Shaping a nanobody against a lipoyl-binding protein

The target is a lipoyl-binding domain-containing protein from Anaerolineae, possibly just one domain of it, and the binder is a 118-residue nanobody. The structures and binding effects described here all come from computation, not measurement.

Target sequence: MEKYRVFIGENEYLIEIDGDRIWINGQPIYAGIHFLNENGLFMVEKDTGKREFYIEPQEDGTYRVITRGLQVDAVVESEKGRSKKRAEKKEAGAITAPIPGVVTNILVEAGDAVEHNQVLVVLESMKMLMEFRGPFDGLVEKVAVTKGQKVEKGDEMVRIKKVER

Starting nanobody: QVQLQESGGGLVQPGGSLRLSCAASGSIDGILAIGWYRQVPGKERELVATIPSDVLRMFADSARGRFTISRGNAKNTVYLQMNNLKPEDTAVYYCWSLQLLSGLIETWGQGTQVTVSS

Numbering runs sequentially along each chain, not by an antibody scheme. The site has three parts. Target residues L129 to R133 offer a strand that pairs with the backbone of the nanobody's CDR2. The target's R68 to V72 form a turn and strand that meet CDR1, CDR2 and the framework. Strands around target I8 and Y13 face CDR1 and CDR3. Each mutant is made from the best design so far, the incumbent, and compared with it.

The first mutant combines G30S and P52T. In the binder, G30 grazes target N11 and Y13, while P52 rests on target Q71. If we introduce the pair, we see looser predicted binding. No reliable pose emerges. Glycine and proline both shape loops, so altered backbone preferences are a possible cause.

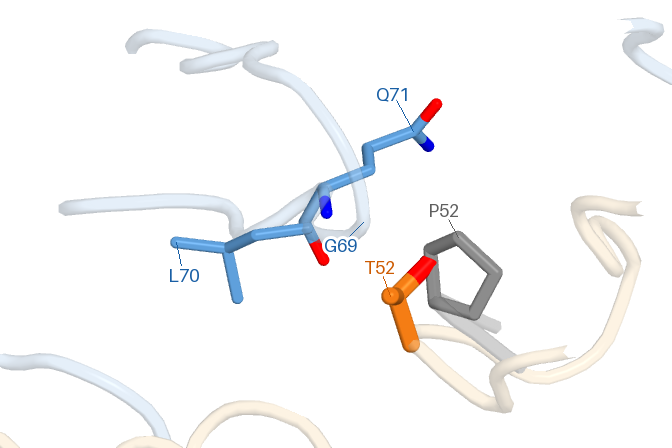
P52T beside target G69, L70 and Q71, with the old side chain gray, the new one orange and target residues blue. The close-ups each come from a single predicted structure, whose polar contacts are dashed; the description keeps to bonds found in a majority of the models.

Next come G30L, at the same lightly touching glycine, and V55Q, where the binder's valine shares a backbone hydrogen bond with target R133. Swap these in and the nanobody ends up a weaker binder in the model. Its placement is uncertain, and the two effects cannot be separated.

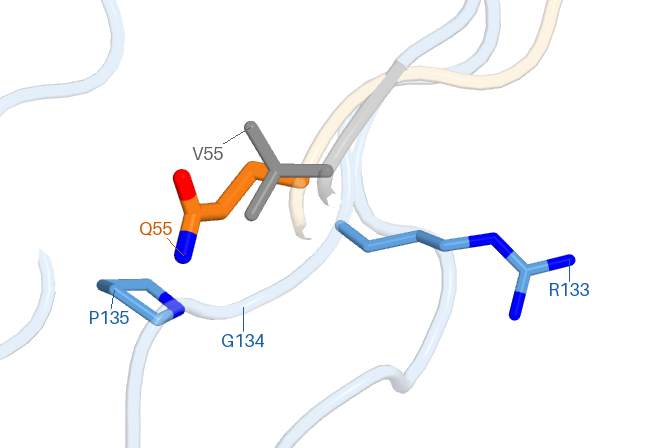
V55Q with target R133, G134 and P135.

D54R and L101F alter two hydrogen-bonding residues: binder D54 bonds to target H116, and the backbone of binder L101 to target N25. If both are introduced, the predicted verdict is impairment. The complex is poorly defined. Arginine may be unable to replace aspartate as the histidine's partner, though the phenylalanine could also be responsible.

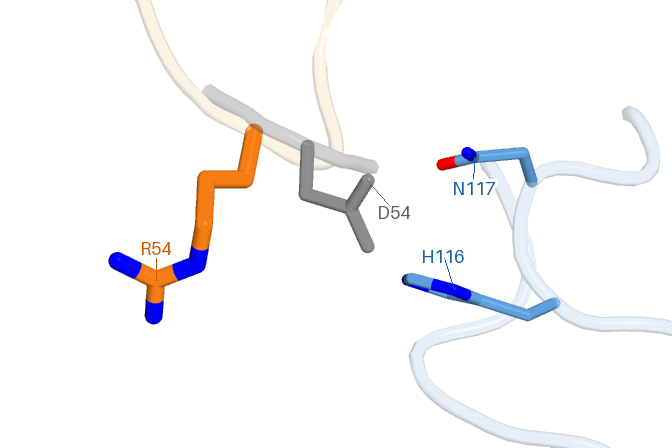
D54R with target H116 and N117.

T50L and L56W both enlarge CDR2 side chains. Binder T50 lies against target G69 and hydrogen-bonds to its backbone, while binder L56 packs against target M130 and F132. Versus the incumbent, this mutant is probably the weaker binder. It finds no dependable pose. Leucine lacks threonine's hydroxyl, and tryptophan may be too bulky for its place.

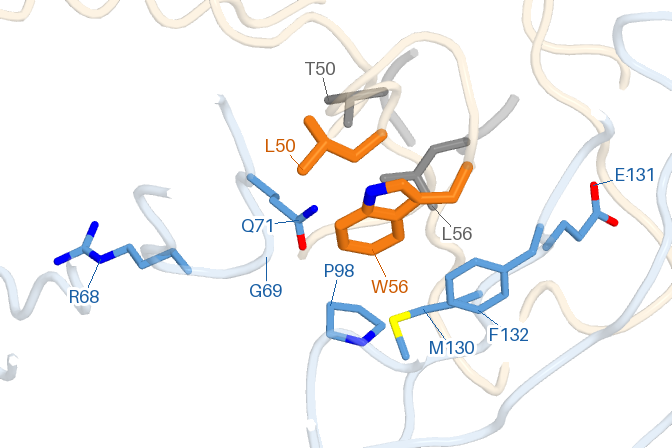
L56W and T50L with target residues including G69, M130 and F132.

In CDR3, L100V is paired with S102R. Binder L100 packs on target Y13 and bonds to it through the backbone, and S102 brushes target I24, N25 and Q27. Against the incumbent, the prediction is stronger binding, and both substitutions are kept. V100 packs on target N11 and Y13, with its backbone bond now going to N11. R102 only skims target Y13 and N25, while binder M58 gains contact with target L70. The shorter valine may let the loop settle differently, but neither substitution is tested alone.

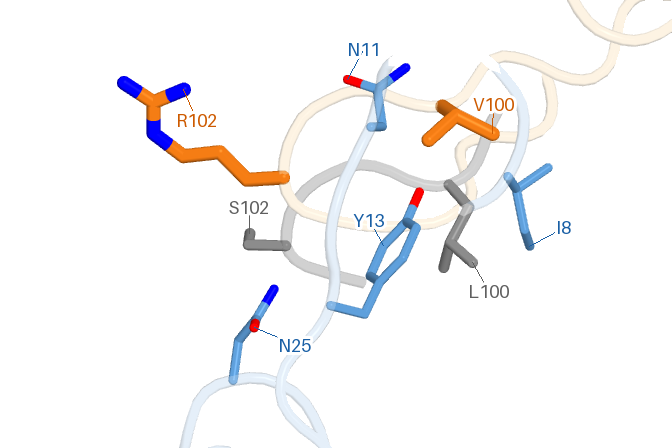
L100V and S102R with target I8, N11, Y13 and N25.

G30R and V55L follow. Binder G30 now just reaches target N11, and V55 packs on target R133 and P135 besides making its backbone bond. The computed outcome is strongly negative for binding, with no trustworthy pose. Every mutant so far that replaces G30 has lost ground, which hints that the loop prefers glycine, although each carries a second substitution.

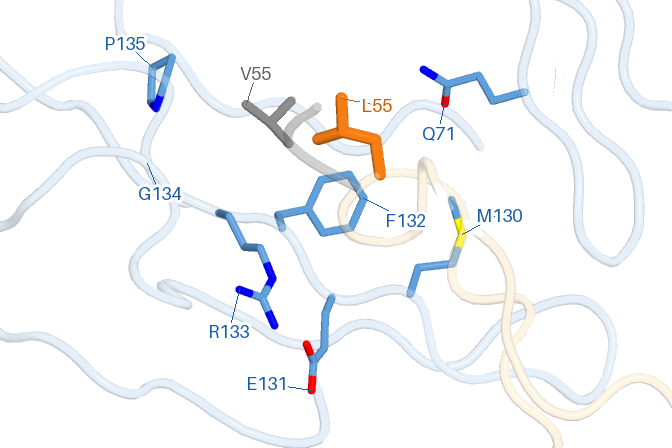
V55L, laid onto the incumbent's pose, near target R133, G134 and P135.

L32Y is combined with W96N. Binder L32 sits against target I8 and V72, and W96 lightly touches target G69. If we introduce these, the model shows much looser binding. The pose is unresolved. Both substitutions add polar groups to nonpolar positions, and either could disturb the fit.

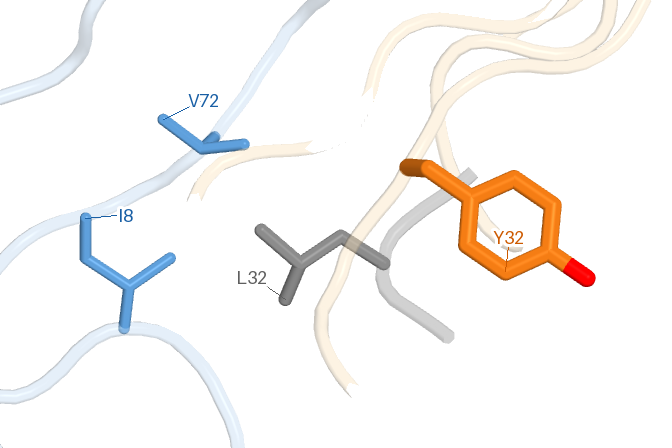
L32Y with target I8 and V72.

The next mutant carries F59Y and L104Y. Binder F59 pairs its backbone with target L129 and packs on target E131, whereas L104 makes slight contact with target Y13. Swap in both tyrosines and the predicted result is a far weaker binder. With no settled pose, this mutant alone cannot show which tyrosine is at fault.

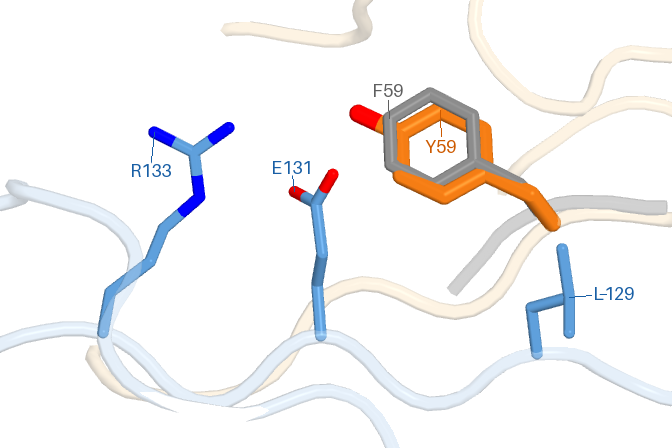
F59Y with target L129, E131 and R133.

Now L32Y is made alone, replacing the leucine that meets target I8 and V72. If it is introduced, the computed verdict is severe impairment, again without a credible pose. This substitution could thus account for the earlier loss with W96N. A rigid ring tipped with a hydroxyl probably suits these aliphatic neighbours less well than leucine does.

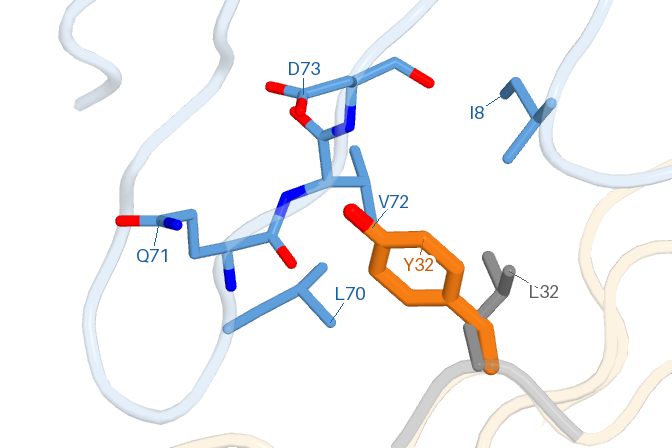
L32Y, laid onto the incumbent's pose, near target I8 and V72.

V100L restores the original leucine and comes with I105E. Binder V100 engages target N11 and Y13, while I105 has no lasting target contact. Versus the incumbent, this is probably a much weaker binder. L100 retains Y13 but loses N11, and E105 stays clear of the target. Binder M58 leaves target L70, as binder A33 and W96 pick up target L70 and G69, respectively. The shift supports valine at position 100, though the new charge may contribute.

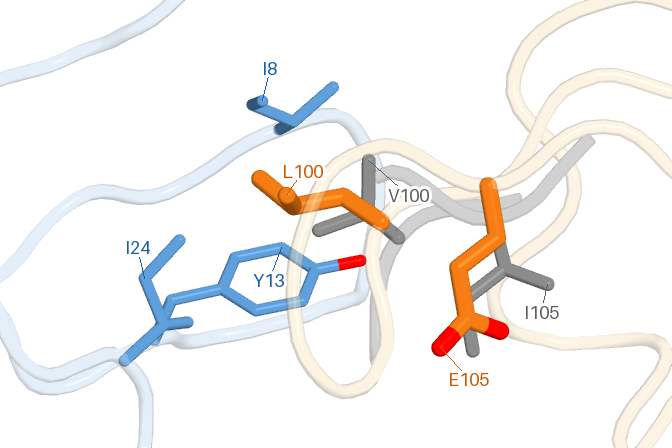
V100L and I105E near target I8, Y13 and I24, with the old binder laid onto the new pose.

L98F changes a CDR3 leucine that packs against target L70. Compared with the incumbent, predicted binding is stronger, and F98 is carried forward. The phenylalanine has the same partner, so no new contact explains the gain. Its broad ring may simply cover the target's leucine more fully.

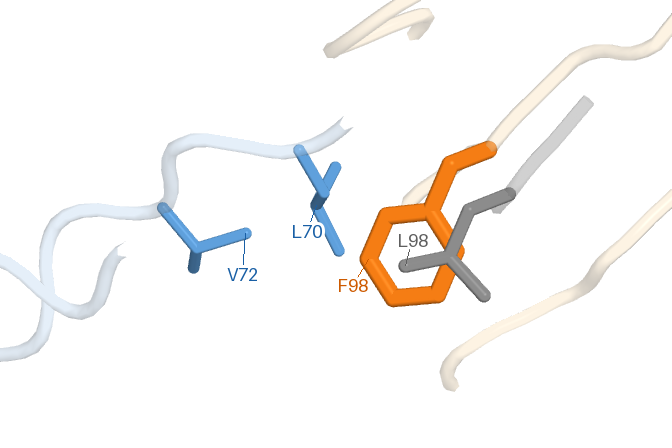
L98F with target L70 and V72.

F59I and W96S each remove an aromatic ring. Binder F59 lies along target L129 and E131, and W96 grazes target G69 and L70. The computed outcome is sharply negative for binding. I59 preserves the backbone bond and the packing, while S96 loses touch with the target. These small changes hardly explain so large a loss; one or both rings may also support the binder's own structure.

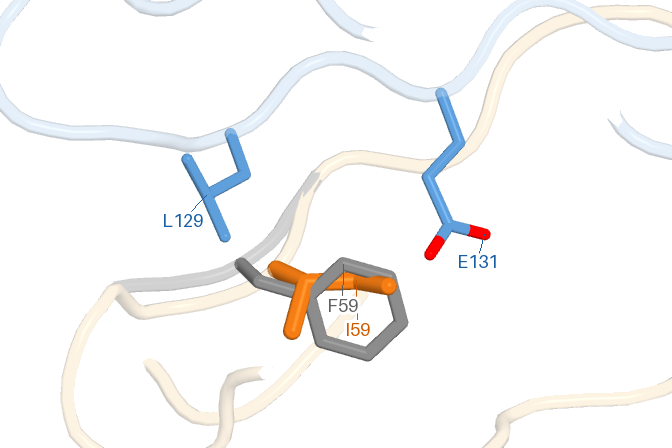
F59I with target L129 and E131.

P52L is paired with R57Y. Binder P52 packs on target L70 and Q71. Binder R57 shares a backbone bond with target E131 but lies against target R133, positive charge beside positive charge. If we introduce both, we see tighter predicted binding, and this mutant becomes the incumbent. L52 keeps the proline's partners. Y57 retains the backbone bond and the packing on R133, and adds a hydrogen bond to target N117. Binder D54 gains packing on target H116 and a backbone bond to N117, and binder L47 reaches target G69. Relief of repulsion and the added bonds are plausible causes, though L52 may share the credit.

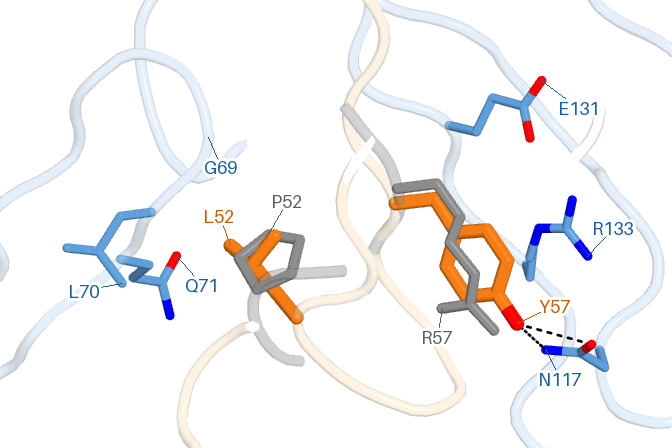
R57Y and P52L with target residues including L70, Q71, N117 and R133.

Y57E puts an acid in place of the tyrosine that contacts target N117, E131 and R133. Swap it in and the model gives a far weaker binder, with no convincing pose. Opposite charge to R133 is evidently not enough. Glutamate offers less packing surface than tyrosine or arginine, and may be repelled by target E131.

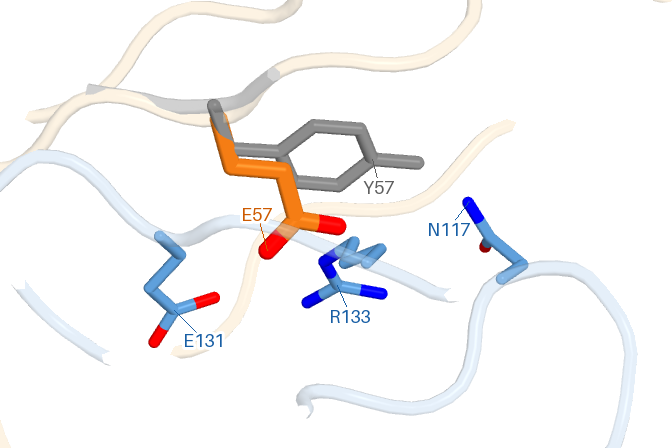
Y57E, laid onto the incumbent's pose, with target N117, E131 and R133.

L32Y returns, together with L104S. In this incumbent, binder L32 packs on target V72, and L104 on target I8 and Y13. If the pair is introduced, the predicted verdict is impairment. Y32 keeps V72 and hydrogen-bonds to the backbone of target G9, but S104 has no stable contact, and binder G103 loses its backbone bond to target N11. The tyrosine can be accommodated here, yet its new bond apparently does not make up for a loosened CDR3.

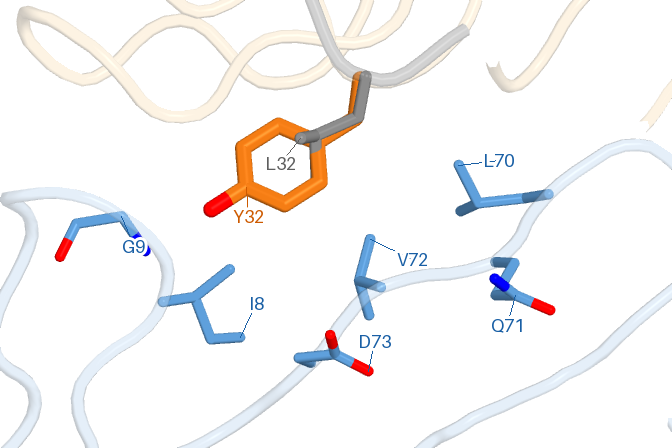
L32Y with target residues including I8, G9 and V72.

V55E replaces the binder valine that bonds through its backbone to target R133 and rests on target P135. Versus the incumbent, it is probably an equally good binder, and valine stays. E55 keeps both interactions. The position seems to work mainly through its backbone, which casts further suspicion on the G30 substitutions that accompanied V55Q and V55L.

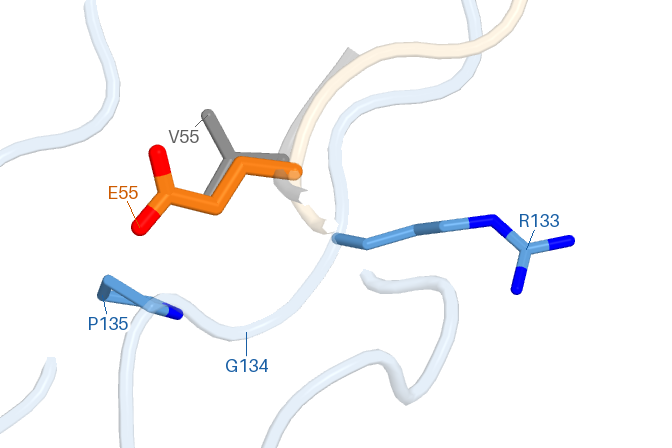
V55E with target R133, G134 and P135.

F59N comes with L101M. Binder F59 still meets target L129 and E131, and the backbone of L101 now bonds to target N11. Against the incumbent, the prediction is much weaker binding, and no firm pose results. Methionine could in principle make the same backbone bond, so loss of the ring at 59 is the likelier, though unproven, cause.

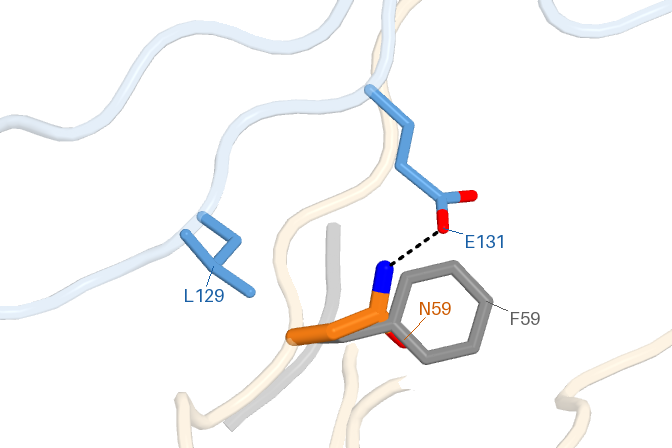
F59N with target L129 and E131.

F59Y is now made alone, adding a hydroxyl to the ring that packs on target E131. The computed outcome is essentially flat for binding, so phenylalanine remains. Y59 keeps that packing and the backbone bond to target L129. Binder D61 gains a backbone bond with target K127, while binder M58 loses target M130. Either ring appears acceptable, pointing to L104Y in the earlier double mutant, although the background has since changed.

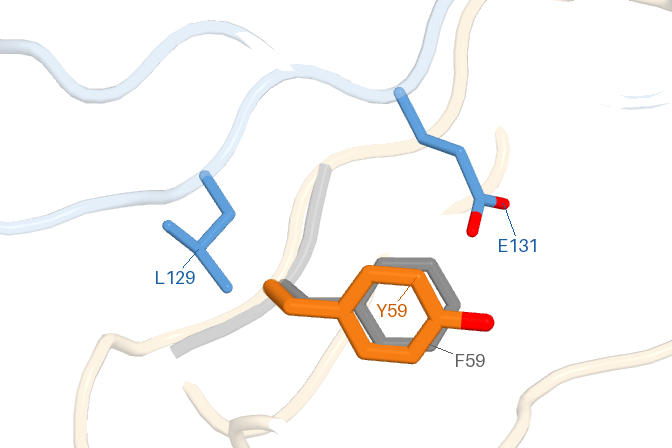
F59Y with target L129 and E131.

The best design overall carries P52L, R57Y, L98F, L100V and S102R. It is predicted to bind far better than the starting nanobody, with moderate confidence in the modelled interface.

Final sequence: QVQLQESGGGLVQPGGSLRLSCAASGSIDGILAIGWYRQVPGKERELVATILSDVLYMFADSARGRFTISRGNAKNTVYLQMNNLKPEDTAVYYCWSFQVLRGLIETWGQGTQVTVSS

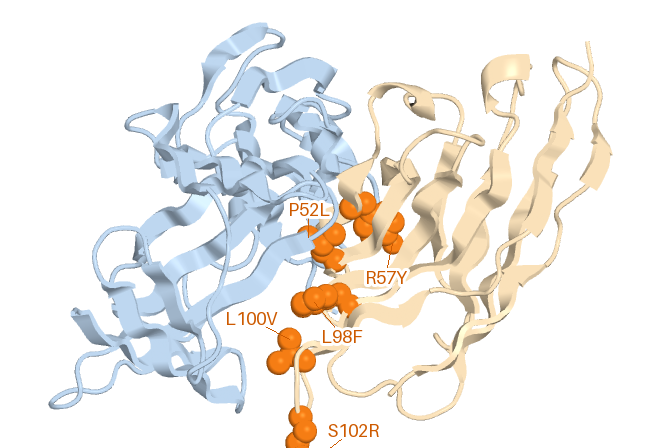
The final complex, with the target pale blue, the binder pale orange and side chains that differ from the start as orange spheres.

The predictions favor a binder whose positions 55, 57 and 59 pair their backbones with target R133, E131 and L129. Position 55 accepts valine or glutamate, 57 does best with tyrosine reaching target N117, and 59 suits phenylalanine or tyrosine. Around target G69 to V72, they favor mostly nonpolar cover from binder L32, L52, W96 and especially F98, with T50 supplying a hydrogen bond. At target I8, N11 and Y13, they favor a compact valine at 100 and leucine at 104, in a loop whose backbone bonds to N11.

The clearest substitutions to avoid are glutamate at 57 and tyrosine at 32. On the less direct evidence of double mutants, the predictions also discourage replacing binder G30, T50, D54, L56 or L104, and removing the aromatic rings at 59 and 96.